# Shaping a nanobody against a ClpX-type ZB domain

The target, a ClpX-type ZB domain-containing protein from Bacillaceae: MSNISNKYPSEKSKIEKVKRFFMDFKTFSKGRKDITNCELCNREFQENDQTNLAFVKEDSNKLICEECAARVISEGVAETNW

The starting binder, a 113-residue nanobody: DVQLVESGGGLVQPGGSLRLSCAASESISDVFFMAWYRQGPGEQRELVAVIISDDVADYADSVKGRFTISRDNAKNMVYLLMSNLRPEDTAVYYCNRDGEGPWGQGTQVTVSS

Structure prediction before any mutation:
Amino acid sequence: MSNISNKYPSEKSKIEKVKRFFMDFKTFSKGRKDITNCELCNREFQENDQTNLAFVKEDSNKLICEECAARVISEGVAETNW
Amino acid sequence: DVQLVESGGGLVQPGGSLRLSCAASESISDVFFMAWYRQGPGEQRELVAVIISDDVADYADSVKGRFTISRDNAKNMVYLLMSNLRPEDTAVYYCNRDGEGPWGQGTQVTVSS
Repeated sequence: MSNISNKYPSEKSKIEKVKRFFMDFKTFSKGRKDITNCELCNREFQENDQTNLAFVKEDSNKLICEECAARVISEGVAETNW
Repeated sequence: DVQLVESGGGLVQPGGSLRLSCAASESISDVFFMAWYRQGPGEQRELVAVIISDDVADYADSVKGRFTISRDNAKNMVYLLMSNLRPEDTAVYYCNRDGEGPWGQGTQVTVSS
């Protein structure tokens, strides 16, 4: 599967769009116990943090913090209304 | 490829209720989210409701308190119960998994007196 990284490193890191304000972390964590950190910068979420979604081409969506969402949008990634 | 088939739309008076259904051709147990989107005349497609693991849900502000998303993983079904419908809820409603295509044909909801 690491060979797939020659197919996927740019695809796994290719964020197509971001949805800001997905759920607060308290709400999200009721449904998913396995994601507790921002999946871009690895910062641990706090209960009242707003979470955001990164839609990644040919990979699972990533839960990201406000700082990462703002950064990737500023780098040119489109923001989606939903 | 997964197929999603929406149904349950129709013509309803303001204040009325409808339940939309979405049948998935593959398991929905392990997806990041299932969601309902809508697209009204001349409008962009917008997310109205999302559901994740353990039936945790969230909603667009415009439908909070009026719409309820739910699912039945054993039947691979997602539902949208719409109450107190308003003319601005008129749209084609689409079910979706994980925000990815392809999109189905949707089901038309028309709220008119």

The site combined hydrophobic target residues (F22, M23, F28, L53, F55, W82) with polar ones such as R32 and N61. The binder met it with all three CDR loops and framework residues Y37 and L47. Numbering is sequential along each chain, not an antibody scheme.

Every structure and binding verdict here was computed, not measured. Each candidate was built from the best design so far, the baseline, and compared with it.

## CDR2 and the N61 contact

Checked in silico, I52V, D58E and D98Y together looked like a downgrade. Binder I52 had rested against target F22, M23 and F28, and valine offers them less surface. The candidate could not be placed reliably, however, so the cause stayed open.

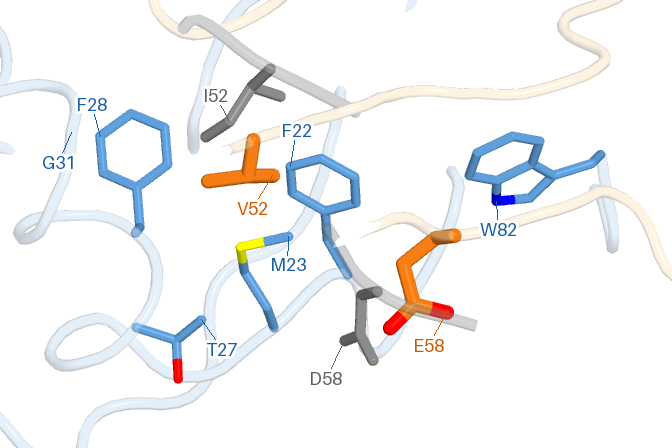
I52V and D58E near target F22, M23, F28 and W82, with old side chains gray, new ones orange and target residues blue. In every panel, a dashed line is a polar contact in that particular model; the discussion ignores those that don't recur across predictions.

Next to the baseline, D98V alone was predicted to bind worse. Binder D98, in CDR3, had hydrogen-bonded to target N61 through its backbone. Valine keeps that backbone, yet no dependable pose emerged, suggesting that a branched, nonpolar side chain suited this spot poorly.

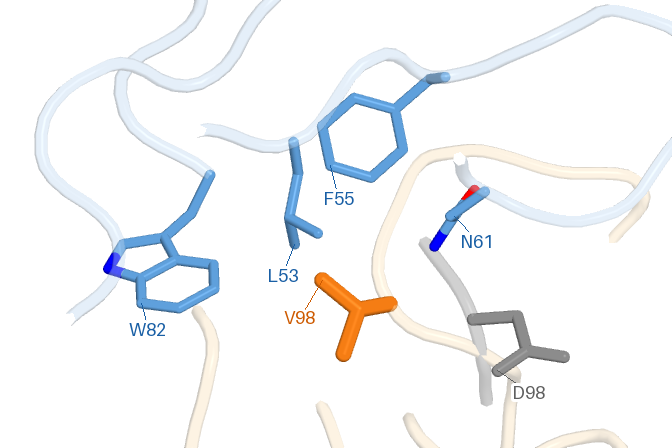
D98V near target L53, F55 and N61.

With F32P, D98E and G99R, predicted binding weakened sharply. Binder F32, in CDR1, had lain against target F28, L53 and N61. Proline removes that ring and constrains the loop, a plausible cost, though the model was too uncertain to separate the mutations.

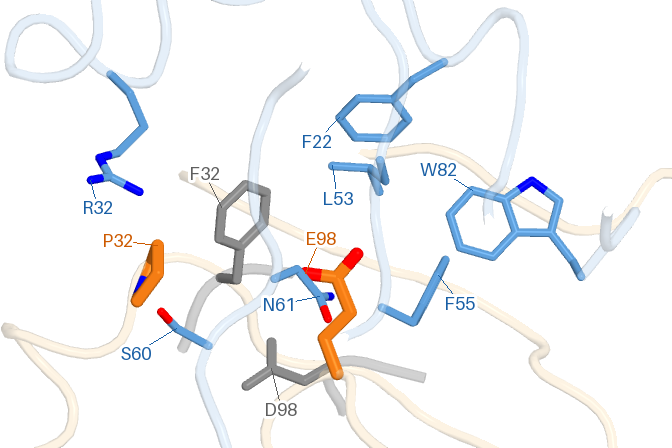
F32P and D98E near target F22, L53, F55 and N61.

The I52W, V56L and D58M candidate was expected to bind far less strongly. Binder I52 and V56 had both touched target M23, with V56 also reaching T27 and K30. Enlarging both may have crowded CDR2, but there was no trustworthy structure to check.

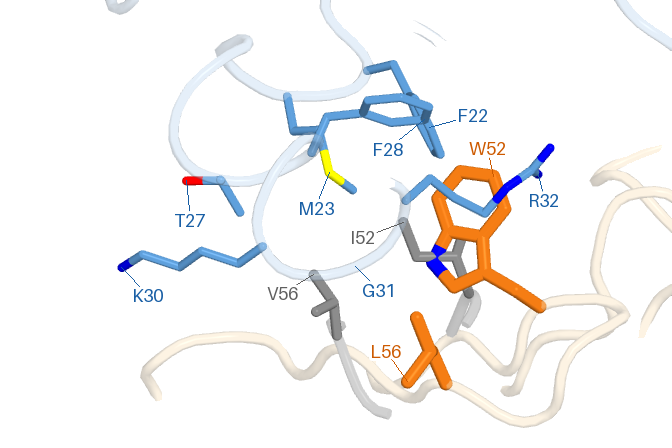
I52W and V56L near target F22, M23, T27 and K30.

D54N, V56I and D98L came out as a computed downgrade, with no settled pose. Binder D54 had only grazed target K30 and G31, and isoleucine changed position 56 modestly. Leucine at 98 echoed the earlier valine, making it a suspect.

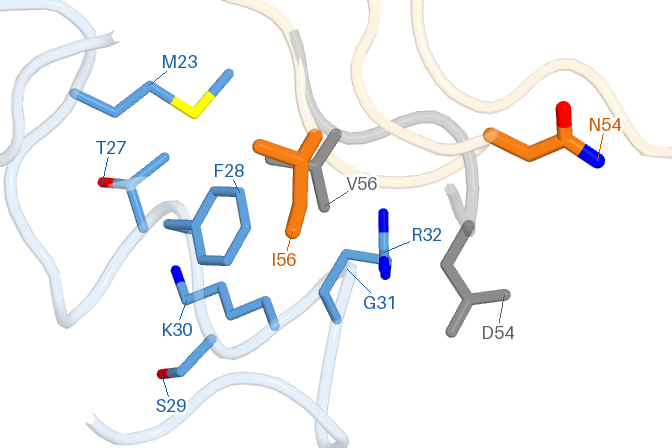
V56I and D54N near target T27, K30 and G31, with the variant overlaid on the earlier pose.

## The CDR1 aromatics and their surroundings

Against the baseline, F32Y, F33L and S53D were predicted to bind far worse, and their placement was uncertain. Binder F33 had covered target L53 and F55, while binder S53 met G31 and R32. Losing a ring and adding polar groups near this oily surface could both have hurt.

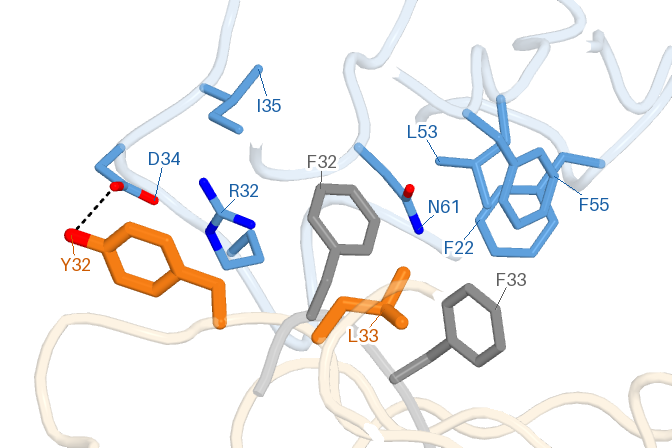
F32Y and F33L near target F22, I35, L53 and F55.

With D54L, D58S and G99H, modelled binding held steady. Binder H99 settled against target F55 and W82, where glycine had only brushed K17 and F55. Binder L54 found no lasting partner, and S58 merely skimmed target M23. The added packing brought no net gain, and the baseline stayed.

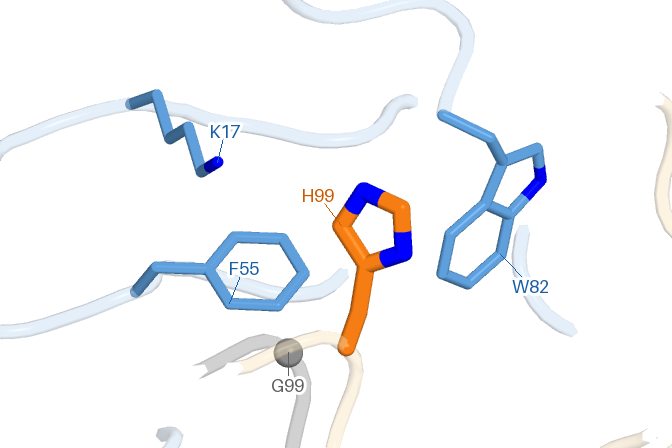
G99H near target K17, F55 and W82.

The F33V, S53G and D58K candidate probably bound less strongly, according to the prediction. Valine has less reach than binder F33 toward target L53 and F55, and glycine leaves no side chain for target G31 and R32. Without a clear pose, lost packing remained a guess.

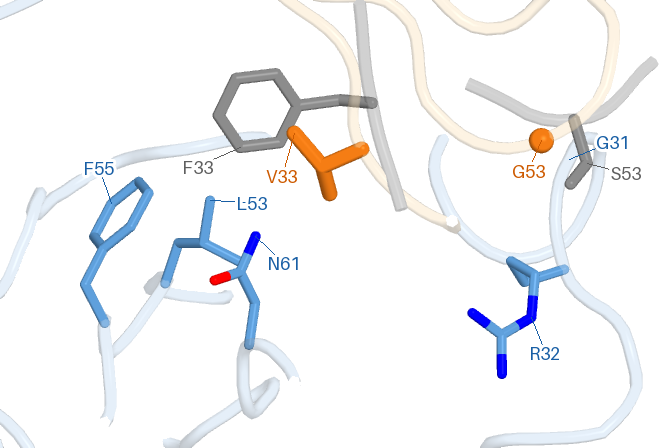
F33V and S53G near target G31, R32, L53 and F55.

In silico, F32I, S53A and D58S looked like a downgrade and gave no reliable complex. Isoleucine kept binder position 32 hydrophobic but gave up the flat ring beside target F28, so shape may have mattered as well as greasiness.

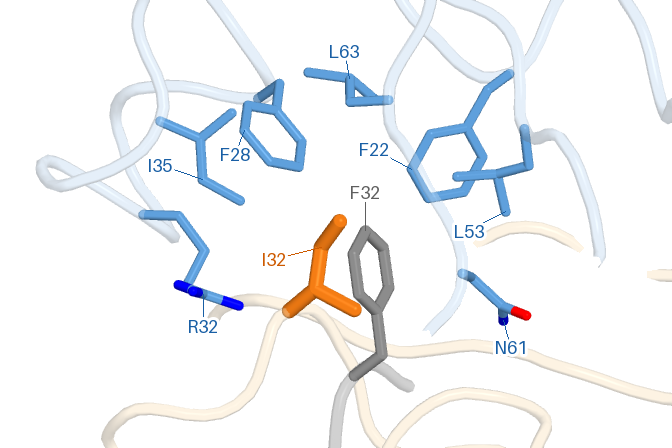
F32I near target F22, F28, L53 and N61.

## Target F22, M23 and N61

Next to the baseline, I52T, S53L and D54Q were predicted to bind better. The pose shifted. Binder L53 kept serine's contacts with target G31 and R32 and added F22, M23 and F28, plausibly taking over the hydrophobic patch from I52. Binder T52 now touched target F22 and W82, and Q54 lay against M23 and T27.

Elsewhere, binder D30 gained packing and a backbone hydrogen bond with target R32, and binder F32 reached target F22. Binder V56 left target T27 and K30. All three mutations entered the baseline, sharing the credit.

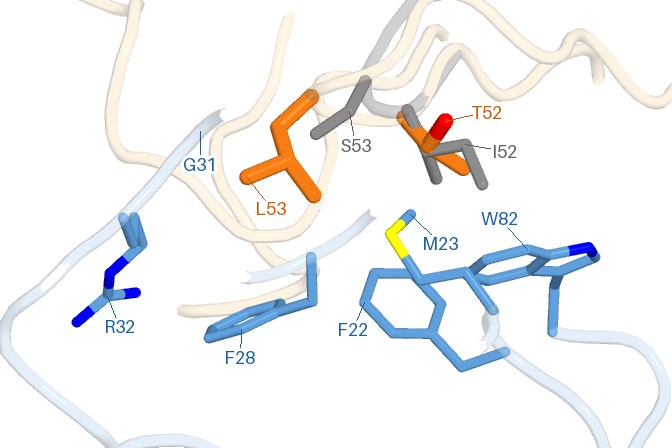
I52T and S53L near target F22, M23, F28 and W82, with the old binder overlaid on the new pose.

With D98E alone, predicted binding improved greatly. Aspartate had bonded to target N61 through its backbone, whereas glutamate used its side chain. One extra methylene probably brought the carboxylate within reach of the amide. Binder E100 switched its bond from the backbone of N61 to the side chain, while binder F32 gained target K62 and binder T52 gained M23. D98E was carried forward. Its earlier appearance, on the starting design, had perhaps been masked by F32P and G99R.

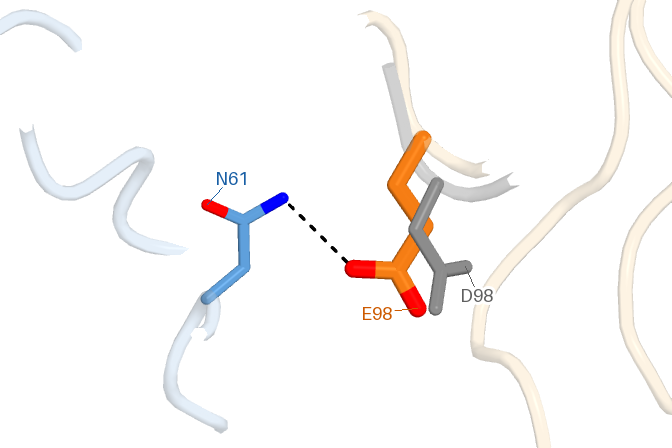
D98E beside target N61.

## The hydrophobic face and CDR3

The F32Y, L53D and E100Q candidate was expected to bind far less strongly. Binder F32 had nestled among target F22, F28, I35, L53, N61, K62 and L63, but tyrosine kept only N61. Binder D53 lost all of leucine's contacts, and Q100 lost the bond to target N61. Burying a hydroxyl or a charge among hydrophobic residues is costly, which may explain the lost packing.

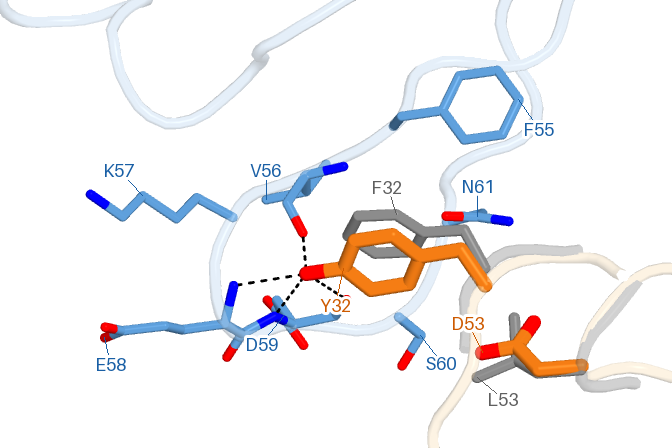
F32Y and L53D with target F55, V56, S60 and N61, the old binder overlaid on the new pose.

Checked computationally, F33Y, V50L and E100R looked like a large downgrade. In a shifted pose, binder Y33 kept target L53 and bonded to N61, but gave up F55 and W82. Binder L50 lost valine's contact with target W82, and R100 traded the N61 bond for packing on S60. Binder L53 also left target F22 and M23. The new hydrogen bond apparently could not offset these losses.

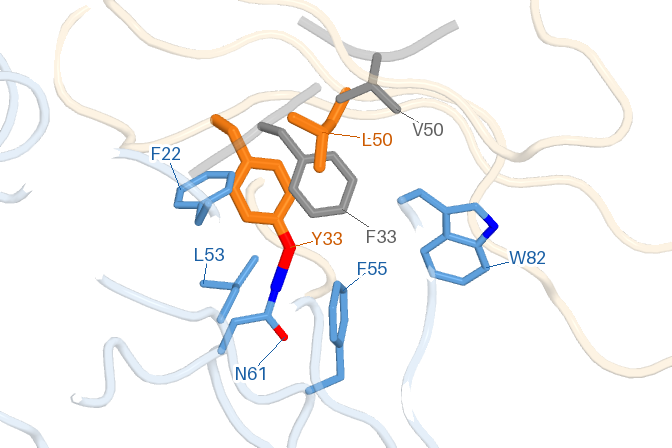
F33Y and V50L near target L53, F55, N61 and W82.

Compared with the baseline, F32Q, F33W and D58N were predicted to bind far worse. Both central phenylalanines changed, one becoming polar and the other bulkier, along with the binder aspartate that had hydrogen-bonded to target W82. No convincing pose showed which mattered most.

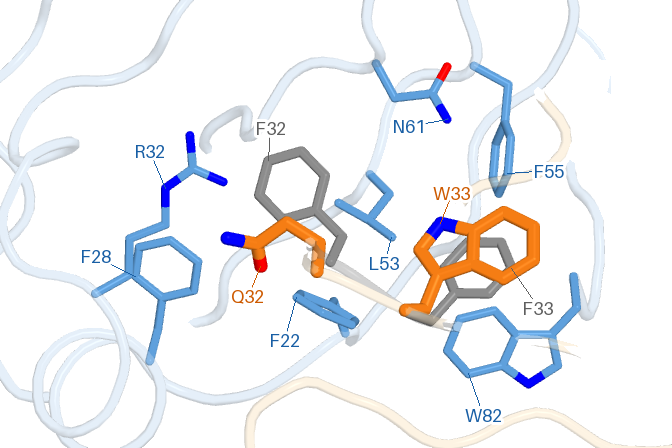
F32Q and F33W near target F22, F28, L53 and F55, with the variant overlaid on the earlier pose.

## The rim of the site

With L53M, Q54N and E100K, predicted binding improved. Binder M53 kept leucine's contacts except target F22, and N54 still met target M23 and T27. Binder K100 retained a bond to target N61 and added bonds to the backbones of target V56 and D59, a natural job for lysine's flexible chain and amino group. Binder D58 gained a bond to target N81, while T52 lost M23. The polar gains may explain the result, though no mutation was tested alone. All three joined the baseline.

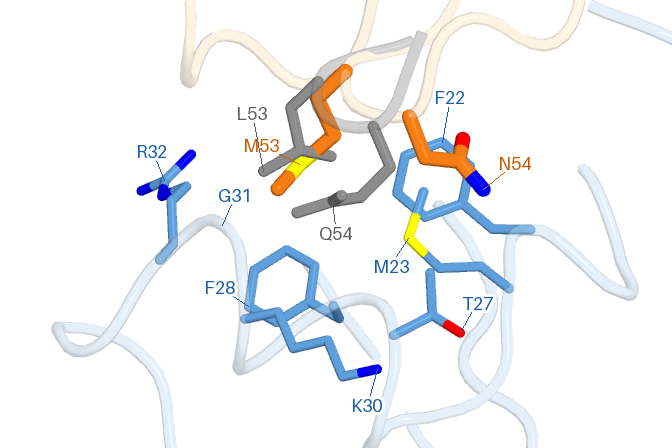
L53M and Q54N near target M23, T27, F28 and R32.

The F33L, V50F and N54Y candidate probably bound far less strongly, by the model's estimate, and its position was unresolved. Binder F33 and V50 had both touched target W82, and N54 had met M23 and T27. Removing one ring while adding two may have spoiled that fit.

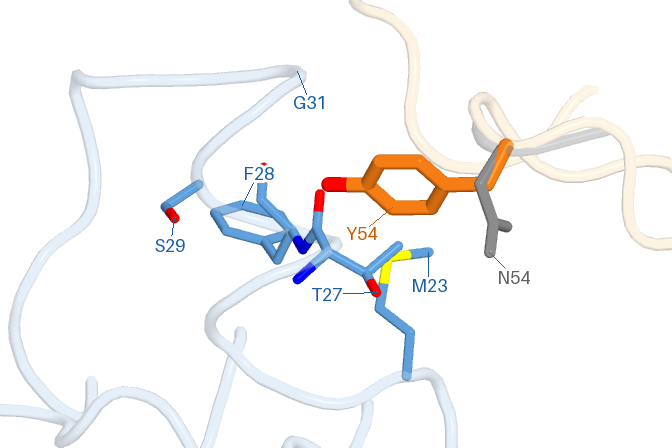
N54Y near target M23, T27 and F28, with the variant overlaid on the earlier pose.

## What this target wants

The best design carried I52T, S53M, D54N, D98E and E100K. It had a confidently modelled interface and was predicted to bind far better than the start.

Its sequence: DVQLVESGGGLVQPGGSLRLSCAASESISDVFFMAWYRQGPGEQRELVAVITMNDVADYADSVKGRFTISRDNAKNMVYLLMSNLRPEDTAVYYCNREGKGPWGQGTQVTVSS

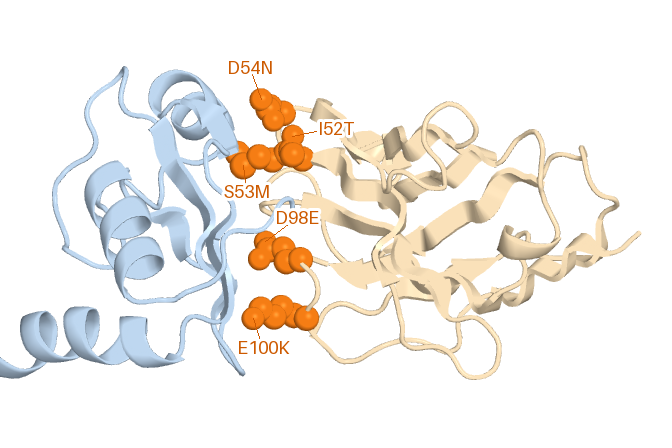
The final complex, with the target pale blue, the binder pale orange and the changed side chains as orange spheres.

The predictions favored phenylalanine at binder positions 32 and 33, covering target F22, F28, L53 and F55 between them. Every candidate replacing either fared worse, though always with other mutations present. In CDR2, they favored leucine or methionine at 53, against target M23 and F28, flanked by a small threonine at 52 and an amide side chain at 54. Binder V50, T52 and D58 gathered around target W82.

The clearest single preference was glutamate at binder position 98, bonding to target N61. Lysine at 100 complemented it by reaching the nearby target backbone. The predictions argued against hydrophobic residues at 98 and, more tentatively, against aspartate at 53 and extra bulk at 50, 52 or 56.